# Shaping a minibinder against hypoxanthine phosphoribosyltransferase

The target, hypoxanthine phosphoribosyltransferase: MIQLHDKQFVPFISAKEIEIAIAKMVVKVEADTANETPIFIGVLNGSFMVVADFVKKYSYPCEVSFVKLNSYEGTETTNEVKELIGINEDLTGRTVVILEDIIDTGNTLVTLKEMFANQNLKSLKIATLFFKPEAYKKDITIDYVGIRIPNKFIVGYGLDYDGLGRNLPEVYQVQE

The starting design, a 75-residue minibinder: SREKEARLARQLDAIAAQLRALVAAGPGGREEFMRLLRGFAQVIREAEDIPELFSREQVEEVIALLKEHPRQNQQ

A model of the two together, with the target as the first chain:
Amino acid sequence: MIQLHDKQFVPFISAKEIEIAIAKMVVKVEADTANETPIFIGVLNGSFMVVADFVKKYSYPCEVSFVKLNSYEGTETTNEVKELIGINEDLTGRTVVILEDIIDTGNTLVTLKEMFANQNLKSLKIATLFFKPEAYKKDITIDYVGIRIPNKFIVGYGLDYDGLGRNLPEVYQVQE
Amino acid sequence: SREKEARLARQLDAIAAQLRALVAAGPGGREEFMRLLRGFAQVIREAEDIPELFSREQVEEVIALLKEHPRQNQQ
């Protein structure tokens, strides 16, 4: 039981459960990519912890990069102001695996698919540690799922509530 | 089903045994190793709808064996 700002959170997914889920994801990704020298691309900020733990377990040559997507900043019209951490490399012919901490509505995936649309990749695969199938409305295949969870608000392991909780080594869900 | 559970259990045991033999044999055997890696990945996928079929310890043992072979072949 922890408090972040005005909300209480109770333990939901242990550090041990997360570790085995990541290890299983790594096995599946290795089976598909061991000879491909994939580039793993994390979506900041939340993915930093899953990316670190995932790639520490990946046994073959790989590259790691990050993106940070432009989101609305309140009422600003920011479509023409780019504060993105983007891909600076030529990805032609590359095997790309997106590593997400969580996918719920899938809005981020639409943006990512558009970002890579003209890159002539060998393949693009989507991996996520957590997935909320009840919230997901997109027609984009999620290739690797760690843990399927109910449509509840969670924090920890990179996930935050108003900036806090990202450093928690396990996942907590909001207490109603 | 019980038949699917029994099959997956046998597959995991066979994969673990073959991995132990491959690791004991030392460097080499990359094609057999890749077959075993893909086989384990498939077992994991098929077991996704059967929670608790395999203990954490069983899964961790196979994963440890899968890490040992690349480590042996790094020189």
């Amino acid at each position: 039981m922890i408090q972040l700002h005005d909300k209480q959170f109770v333990p939901f997914i242990s550090a041990k459960e997360i570790e085995i889920a990541i290890a299983k994801m790594v096995v599946k990704v290795e089976a598909d990519t061991a000879n491909e020298t994939p580039i793993f691309i994390g979506v900041l900020n939340g993915s930093f912890m899953v990316v670190a733990d995932f790639v520490k377990k990946y046994s073959y040559p790989c590259e790691v990069s990050f993106v940070k997507l432009n989101s609305y900043e309140g009422t600003e019209t920011t479509n023409e102001v780019k504060e993105l951490i983007g891909i600076n490399e030529d990805l032609t012919g590359r095997t790309v695996v997106i590593l997400e901490d969580i996918i719920d509505t899938g809005n981020t995936l639409v943006t990512l698919k558009e970002m890579f649309a003209n890159q002539n990749l060998k393949s693009l695969k989507i991996a996520t540690l957590f997935f909320k199938p009840e919230a997901y409305k997109k027609d984009i295949t999620i290739d690797y799922v760690g843990i399927r969870i109910p449509n509840k608000f969670i924090v920890g392991y990179g996930l935050d509530y108003d900036g806090l909780g990202r450093n928690l080594p396990e996942v907590y869900q909001v207490q109603e | 089903s019980r038949e699917k559970e029994a099959r997956l259990a046998r597959q995991l045991d066979a994969i673990a045994a073959q991995l132990r033999a491959l690791v004991a044999a030392g460097p080499g055997g990359r094609e057999e190793f890749m077959r075993l890696l893909r086989g384990f990945a498939q077992v994991i996928r098929e077991a996704e709808d059967i929670p608790e079929l395999f203990s954490r310890e069983q899964v961790e043992e196979v994963i440890a064996l899968l890490k040992e072979h690349p480590r042996q072949n790094q020189q």

The site centred on a target helix whose nonpolar Ile20, Ala23, Val27 and Ala31 lay among charged residues, including Lys16, Glu19, Lys24, Lys28, Glu30 and Asp32. Target Lys57, Ser59, Tyr60 and Arg148 lined its edges. The binder faced this surface with its second and third helices and the loop between them. All structures and outcomes here were computed, not measured, with each change judged by comparing predicted interfaces.

## The second helix and the edges of the site

The first step combined A41I and E48N, and the modelled interaction became far weaker. Binder Ala41 had rested against target Val27 and Lys28, while Glu48, in the binder's loop, had formed salt bridges with target Lys28 and Arg148. The variant could not be placed reliably, so crowding by isoleucine and loss of the negative charge were only possible explanations.

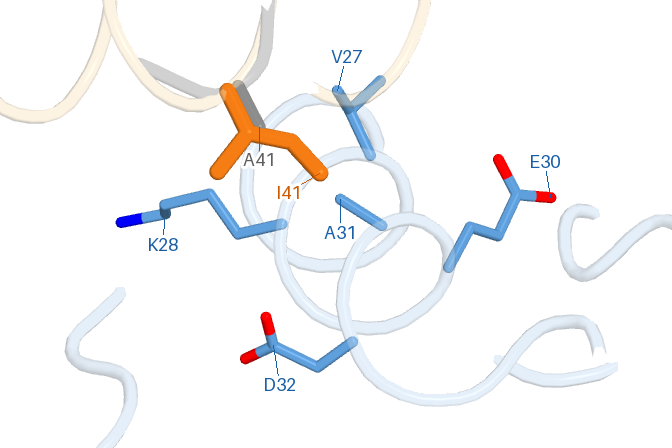
A41I, overlaid on the earlier pose near target Val27, Lys28 and Ala31, with the old side chain gray, the new one orange and target residues blue. The close-ups each come from a single predicted structure, whose polar contacts are dashed; the text follows the consensus of the predictions, so the two can differ.

F33Y, E48R and R56Q together weakened the modelled interaction, leaving the start as the current lead. Binder Tyr33 gained a hydrogen bond to target Tyr60, and Gln56 touched target Ile20 in place of Lys16. However, binder Arg48 traded the salt bridges for a positive charge beside target Arg148, a repulsion that may have outweighed any gain.

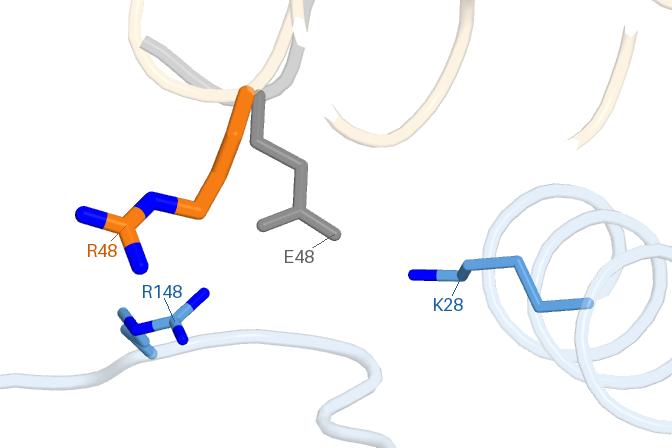
E48R beside target Lys28 and Arg148.

With L37H and P70D, the modelled interaction grew stronger, and this variant became the current lead. Binder His37 kept leucine's contacts with target Glu30 and Ala31, adding hydrogen bonds to Glu30 and the Val27 backbone. On the third helix, Pro70 had lain against target Ser59 and Tyr60, whereas Asp70 touched and hydrogen-bonded to Tyr60. The new polar contacts may have helped, but neither change was tested alone.

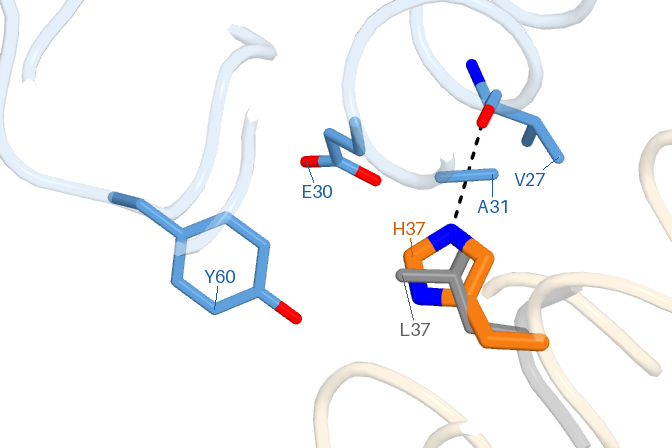
L37H among target Val27, Glu30, Ala31 and Tyr60.

P51A, R56V and D70N left the modelled interaction essentially unchanged and were not kept. Binder loop position 51 had no lasting contact either way. Val56 still touched target Ile20, without arginine's charge near Lys16, and Asn70 preserved the hydrogen bond to target Tyr60, suggesting that this bond needed no negative charge.

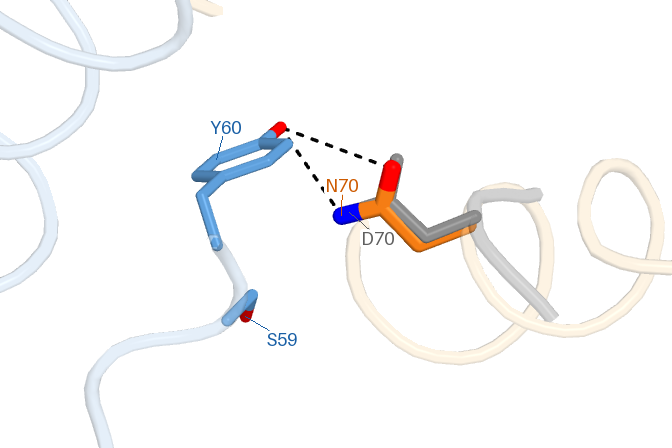
D70N next to target Ser59 and Tyr60.

## The nonpolar strip from target Ile20 to Val27

The next step, A41F with V59Q and I63Y, made the modelled interaction much weaker. Binder Ala41, Val59 and Ile63 had together covered target Ile20, Ala23, Lys24, Val27 and Lys28. Two aromatic rings and a polar amide may have fitted this surface poorly, though no dependable arrangement emerged to show how.

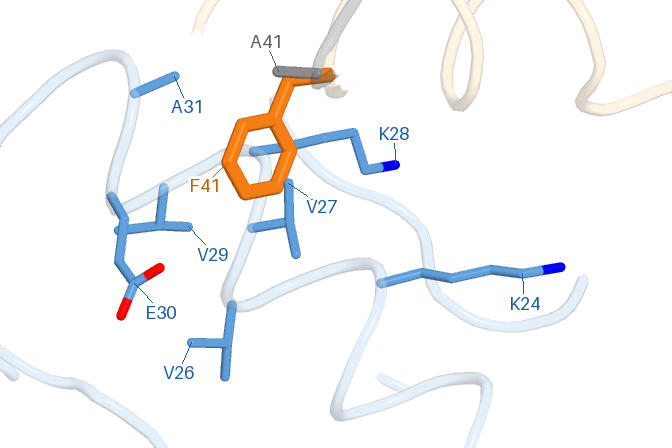
A41F, overlaid on the earlier pose near target Lys24, Val27, Lys28 and Ala31.

R56L alone also weakened the modelled interaction greatly and was set aside. On the binder's third helix, Arg56 had touched target Ile20 and sat near the like-charged Lys16, while Leu56 lay against target Glu19 and Ile20. Removing a repulsion would normally help, and the contacts did not explain the loss.

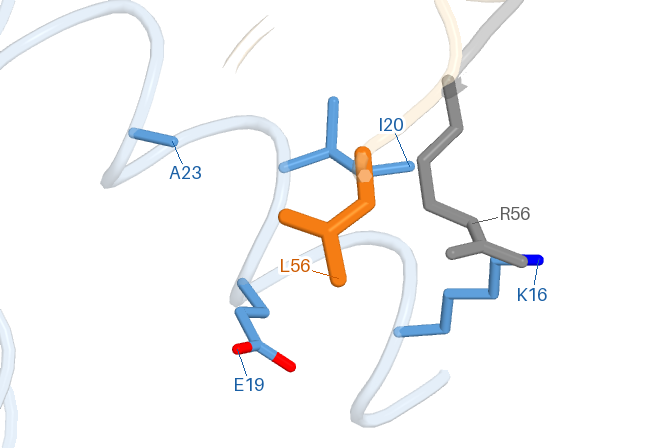
R56L with target Lys16, Glu19, Ile20 and Ala23.

When A14S, F40Y and R56L came together, the modelled interaction strengthened, and all three entered the current lead. Binder position 14, on the first helix, made no steady contact, and Tyr40 only grazed target Val27, where phenylalanine had packed. Leu56 again met target Glu19 and Ile20.

Elsewhere, binder Phe54 reached target Lys24, Val59 reached target Ala23, and His37 exchanged its hydrogen bond to target Glu30 for one to the Ala31 backbone. Binder Glu48 lost its bridge to target Lys28. Since leucine alone had fared badly, its companions may have let the binder settle differently.

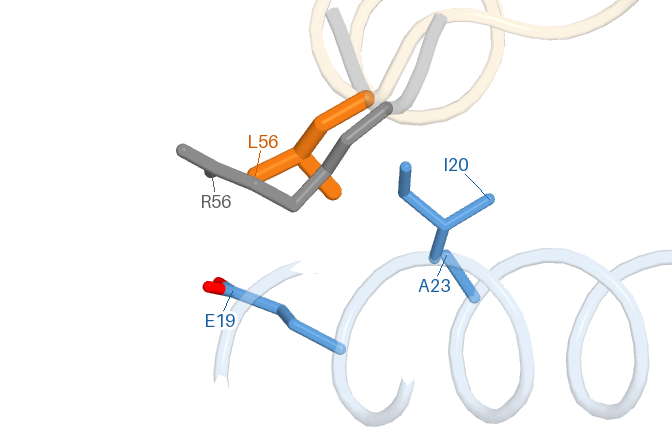
R56L near target Glu19, Ile20 and Ala23, with the old binder overlaid on the new pose.

A weaker modelled interaction followed V59F and L66W, so neither was kept. Binder Phe59 retained valine's contacts with target Ala23 and Lys24 and added Val27. Trp66 also reached that valine, whereas leucine had brushed target Glu30, Ser59 and Tyr60. Binder Ile63 lost target Ala23, and Glu60 lost its salt bridge to target Lys57, suggesting that the larger rings displaced their neighbours.

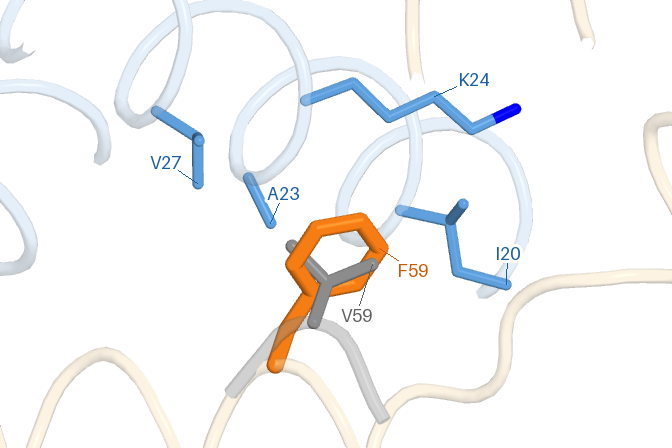
V59F facing target Ile20, Ala23, Lys24 and Val27.

Pairing A41G with L56F left the modelled interaction far weaker. Binder Phe56 touched the same residues as leucine, but Gly41 barely reached target Val27 and Lys28, where alanine had rested on Lys28. Glycine removes a methyl group and tends to destabilize helices, so it was a plausible cause, although the phenylalanine could also have contributed.

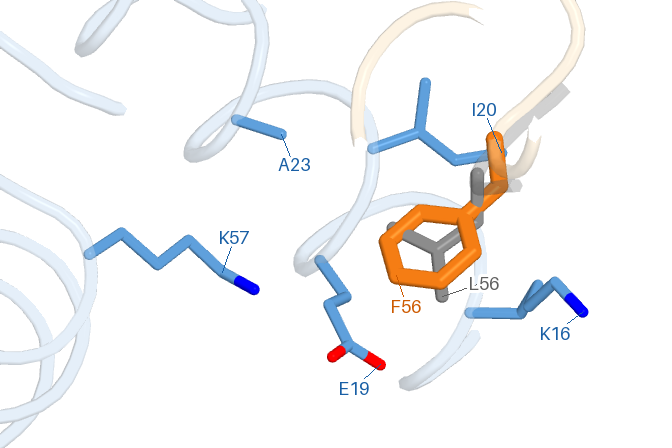
L56F among target Lys16, Glu19, Ile20 and Ala23.

M34Q, A41L and I63E sharply weakened the modelled interaction. Binder Met34 had only skimmed target Asn35, but Ala41 had met target Lys28, and Ile63 had nestled among target Ala23, Val26, Val27 and Lys57. Burying a carboxylate in that largely nonpolar patch would probably be costly, as might extra bulk at position 41. No trustworthy placement was available to separate these ideas.

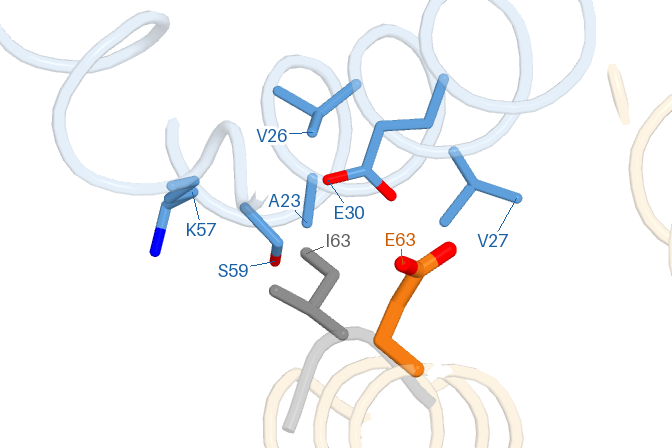
I63E near target Ala23, Val26, Val27 and Lys57.

The modelled interaction became weaker with I44L and L56R. On the binder's second helix, Ile44 had touched target Lys24, Val27 and Lys28, and the differently branched leucine missed Lys28. Arg56 gave up target Glu19 and Ile20 and brought a positive charge back beside Lys16. Either change could have been responsible.

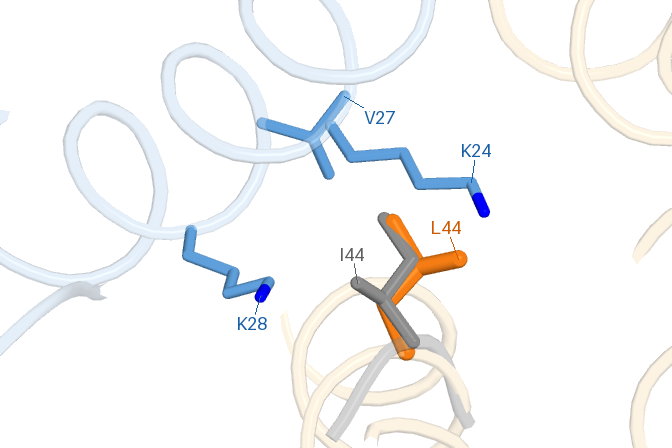
I44L against target Lys24, Val27 and Lys28.

E48D, L56H and I63V also gave a weaker modelled interaction, and the current lead stood. Binder Asp48 preserved the salt bridge to target Arg148, while His56 added target Lys16 to leucine's contacts. The shorter Val63 kept target Ala23 and Lys57 but no longer reached Val26 or Val27, possibly leaving the patch underfilled.

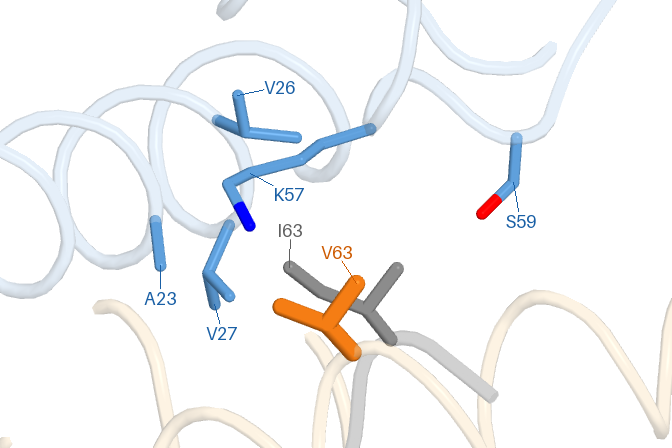
I63V beside target Ala23, Val26, Val27 and Lys57.

## Along both helices and around target Tyr60

After H37M, A41Y and K67Q, the modelled interaction was much weaker. Binder Met37 lacked histidine's hydrogen bonds to the target backbone at Val27 and Ala31, and Gln67 lacked lysine's bond to the backbone of target Lys56. Tyr41 spread across target Val27, Lys28 and Ala31, but binder Ile44 and Arg45 lost target Lys28, and Arg45 lost its salt bridge to target Asp32. The ring may have wedged the helices apart.

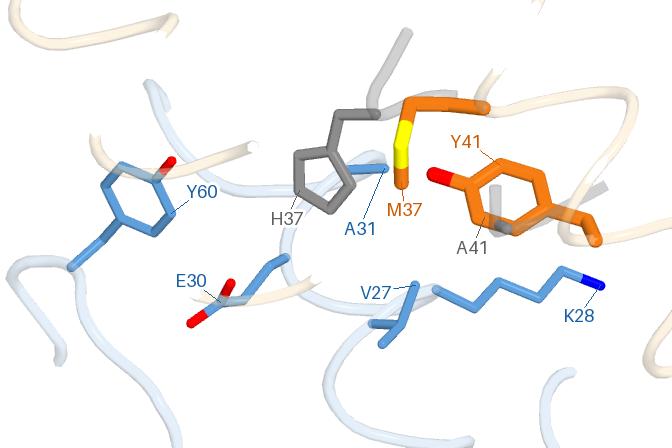
A41Y and H37M with target Val27, Lys28, Glu30 and Ala31.

Y40F and L56R, which restored two starting residues, weakened the modelled interaction and were dropped. Binder Phe40 regained its packing against target Val27, while Arg56 again sat near target Lys16. Binder Phe54 and Val59 lost target Lys24 and Ala23, respectively. Because Ser14 remained, the result suggested that Tyr40 and Leu56 were useful as a pair.

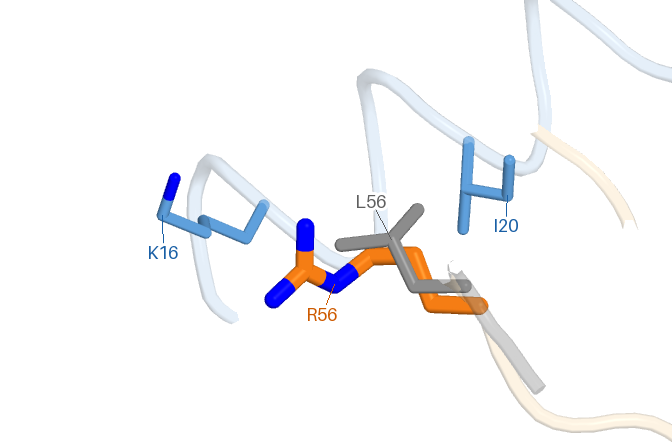
L56R near target Lys16 and Ile20, with the old binder overlaid on the new pose.

The single change D70I made the modelled interaction stronger and joined the current lead. By then, binder Asp70 touched target Tyr60 without a hydrogen bond, and isoleucine covered both Ser59 and Tyr60. Binder Ala41 and Val62 also gained contact with target Val27, and Leu66 with target Glu30, although His37 lost its hydrogen bonds to the target backbone. Broader packing appeared to outweigh those bonds.

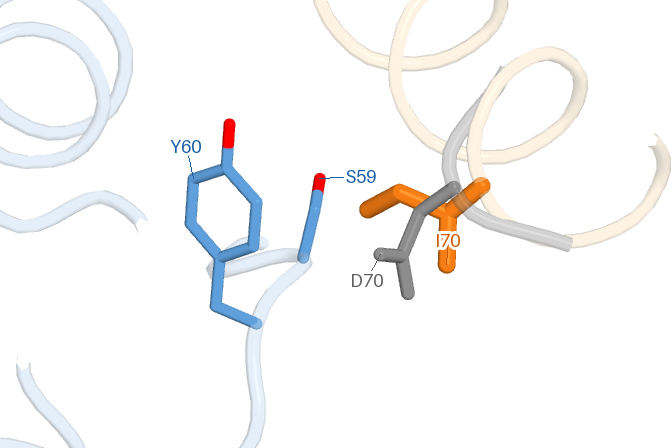
D70I against target Ser59 and Tyr60.

Combining A41Y, F54Q and I70M produced a far weaker modelled interaction. Binder Ala41 had fitted against target Val27 and Lys28, Phe54 against target Lys24, and Ile70 against target Ser59 and Tyr60. The variant's position was too uncertain to interpret, though the outcome matched every other step that replaced Ala41.

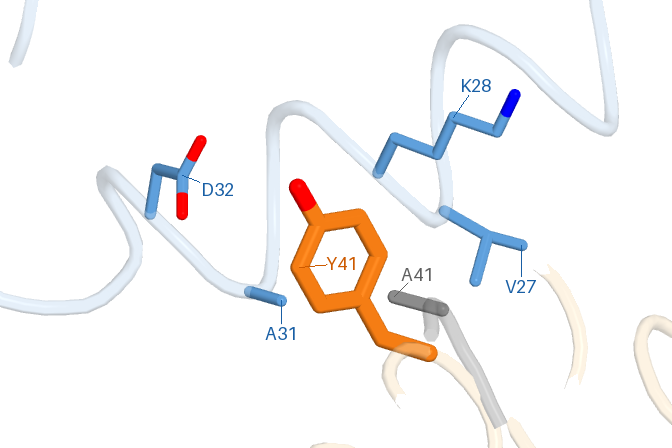
A41Y near target Val27, Lys28, Ala31 and Asp32.

## The interface as a whole

The best design carried A14S, L37H, F40Y, R56L and P70I, and its modelled interaction was far stronger than the start's, with a confidently predicted interface.

Its sequence: SREKEARLARQLDSIAAQLRALVAAGPGGREEFMRLHRGYAQVIREAEDIPELFSLEQVEEVIALLKEHIRQNQQ

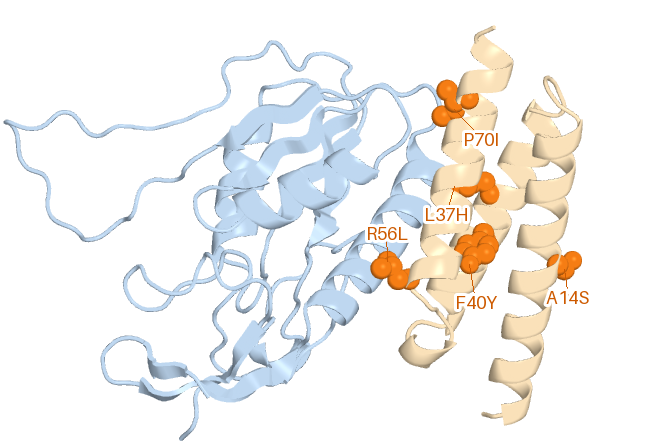
The whole final complex, with the target pale blue, the binder pale orange and side chains that differ from the start as orange spheres.

The predictions favored modest nonpolar side chains over the target's central helix: binder Ala41, Ile44, Val59, Val62 and Ile63. Around them, the favored design placed His37 against target Glu30 and Ala31, Phe54 against target Lys24, and Arg45, Glu48 and Glu60 opposite the complementary charges of target Asp32, Arg148 and Lys57. The clearest isolated gain came from isoleucine in place of aspartate at binder position 70, over target Ser59 and Tyr60. Leu56 was favored only in the company of Tyr40 and Ser14.

The predictions disfavored variants that enlarged or removed the side chain at binder position 41, put large rings at 59 and 66, made 63 smaller, charged or aromatic, or set a positive charge at 48. Each of those changes came with others, so they are best treated as likely hazards.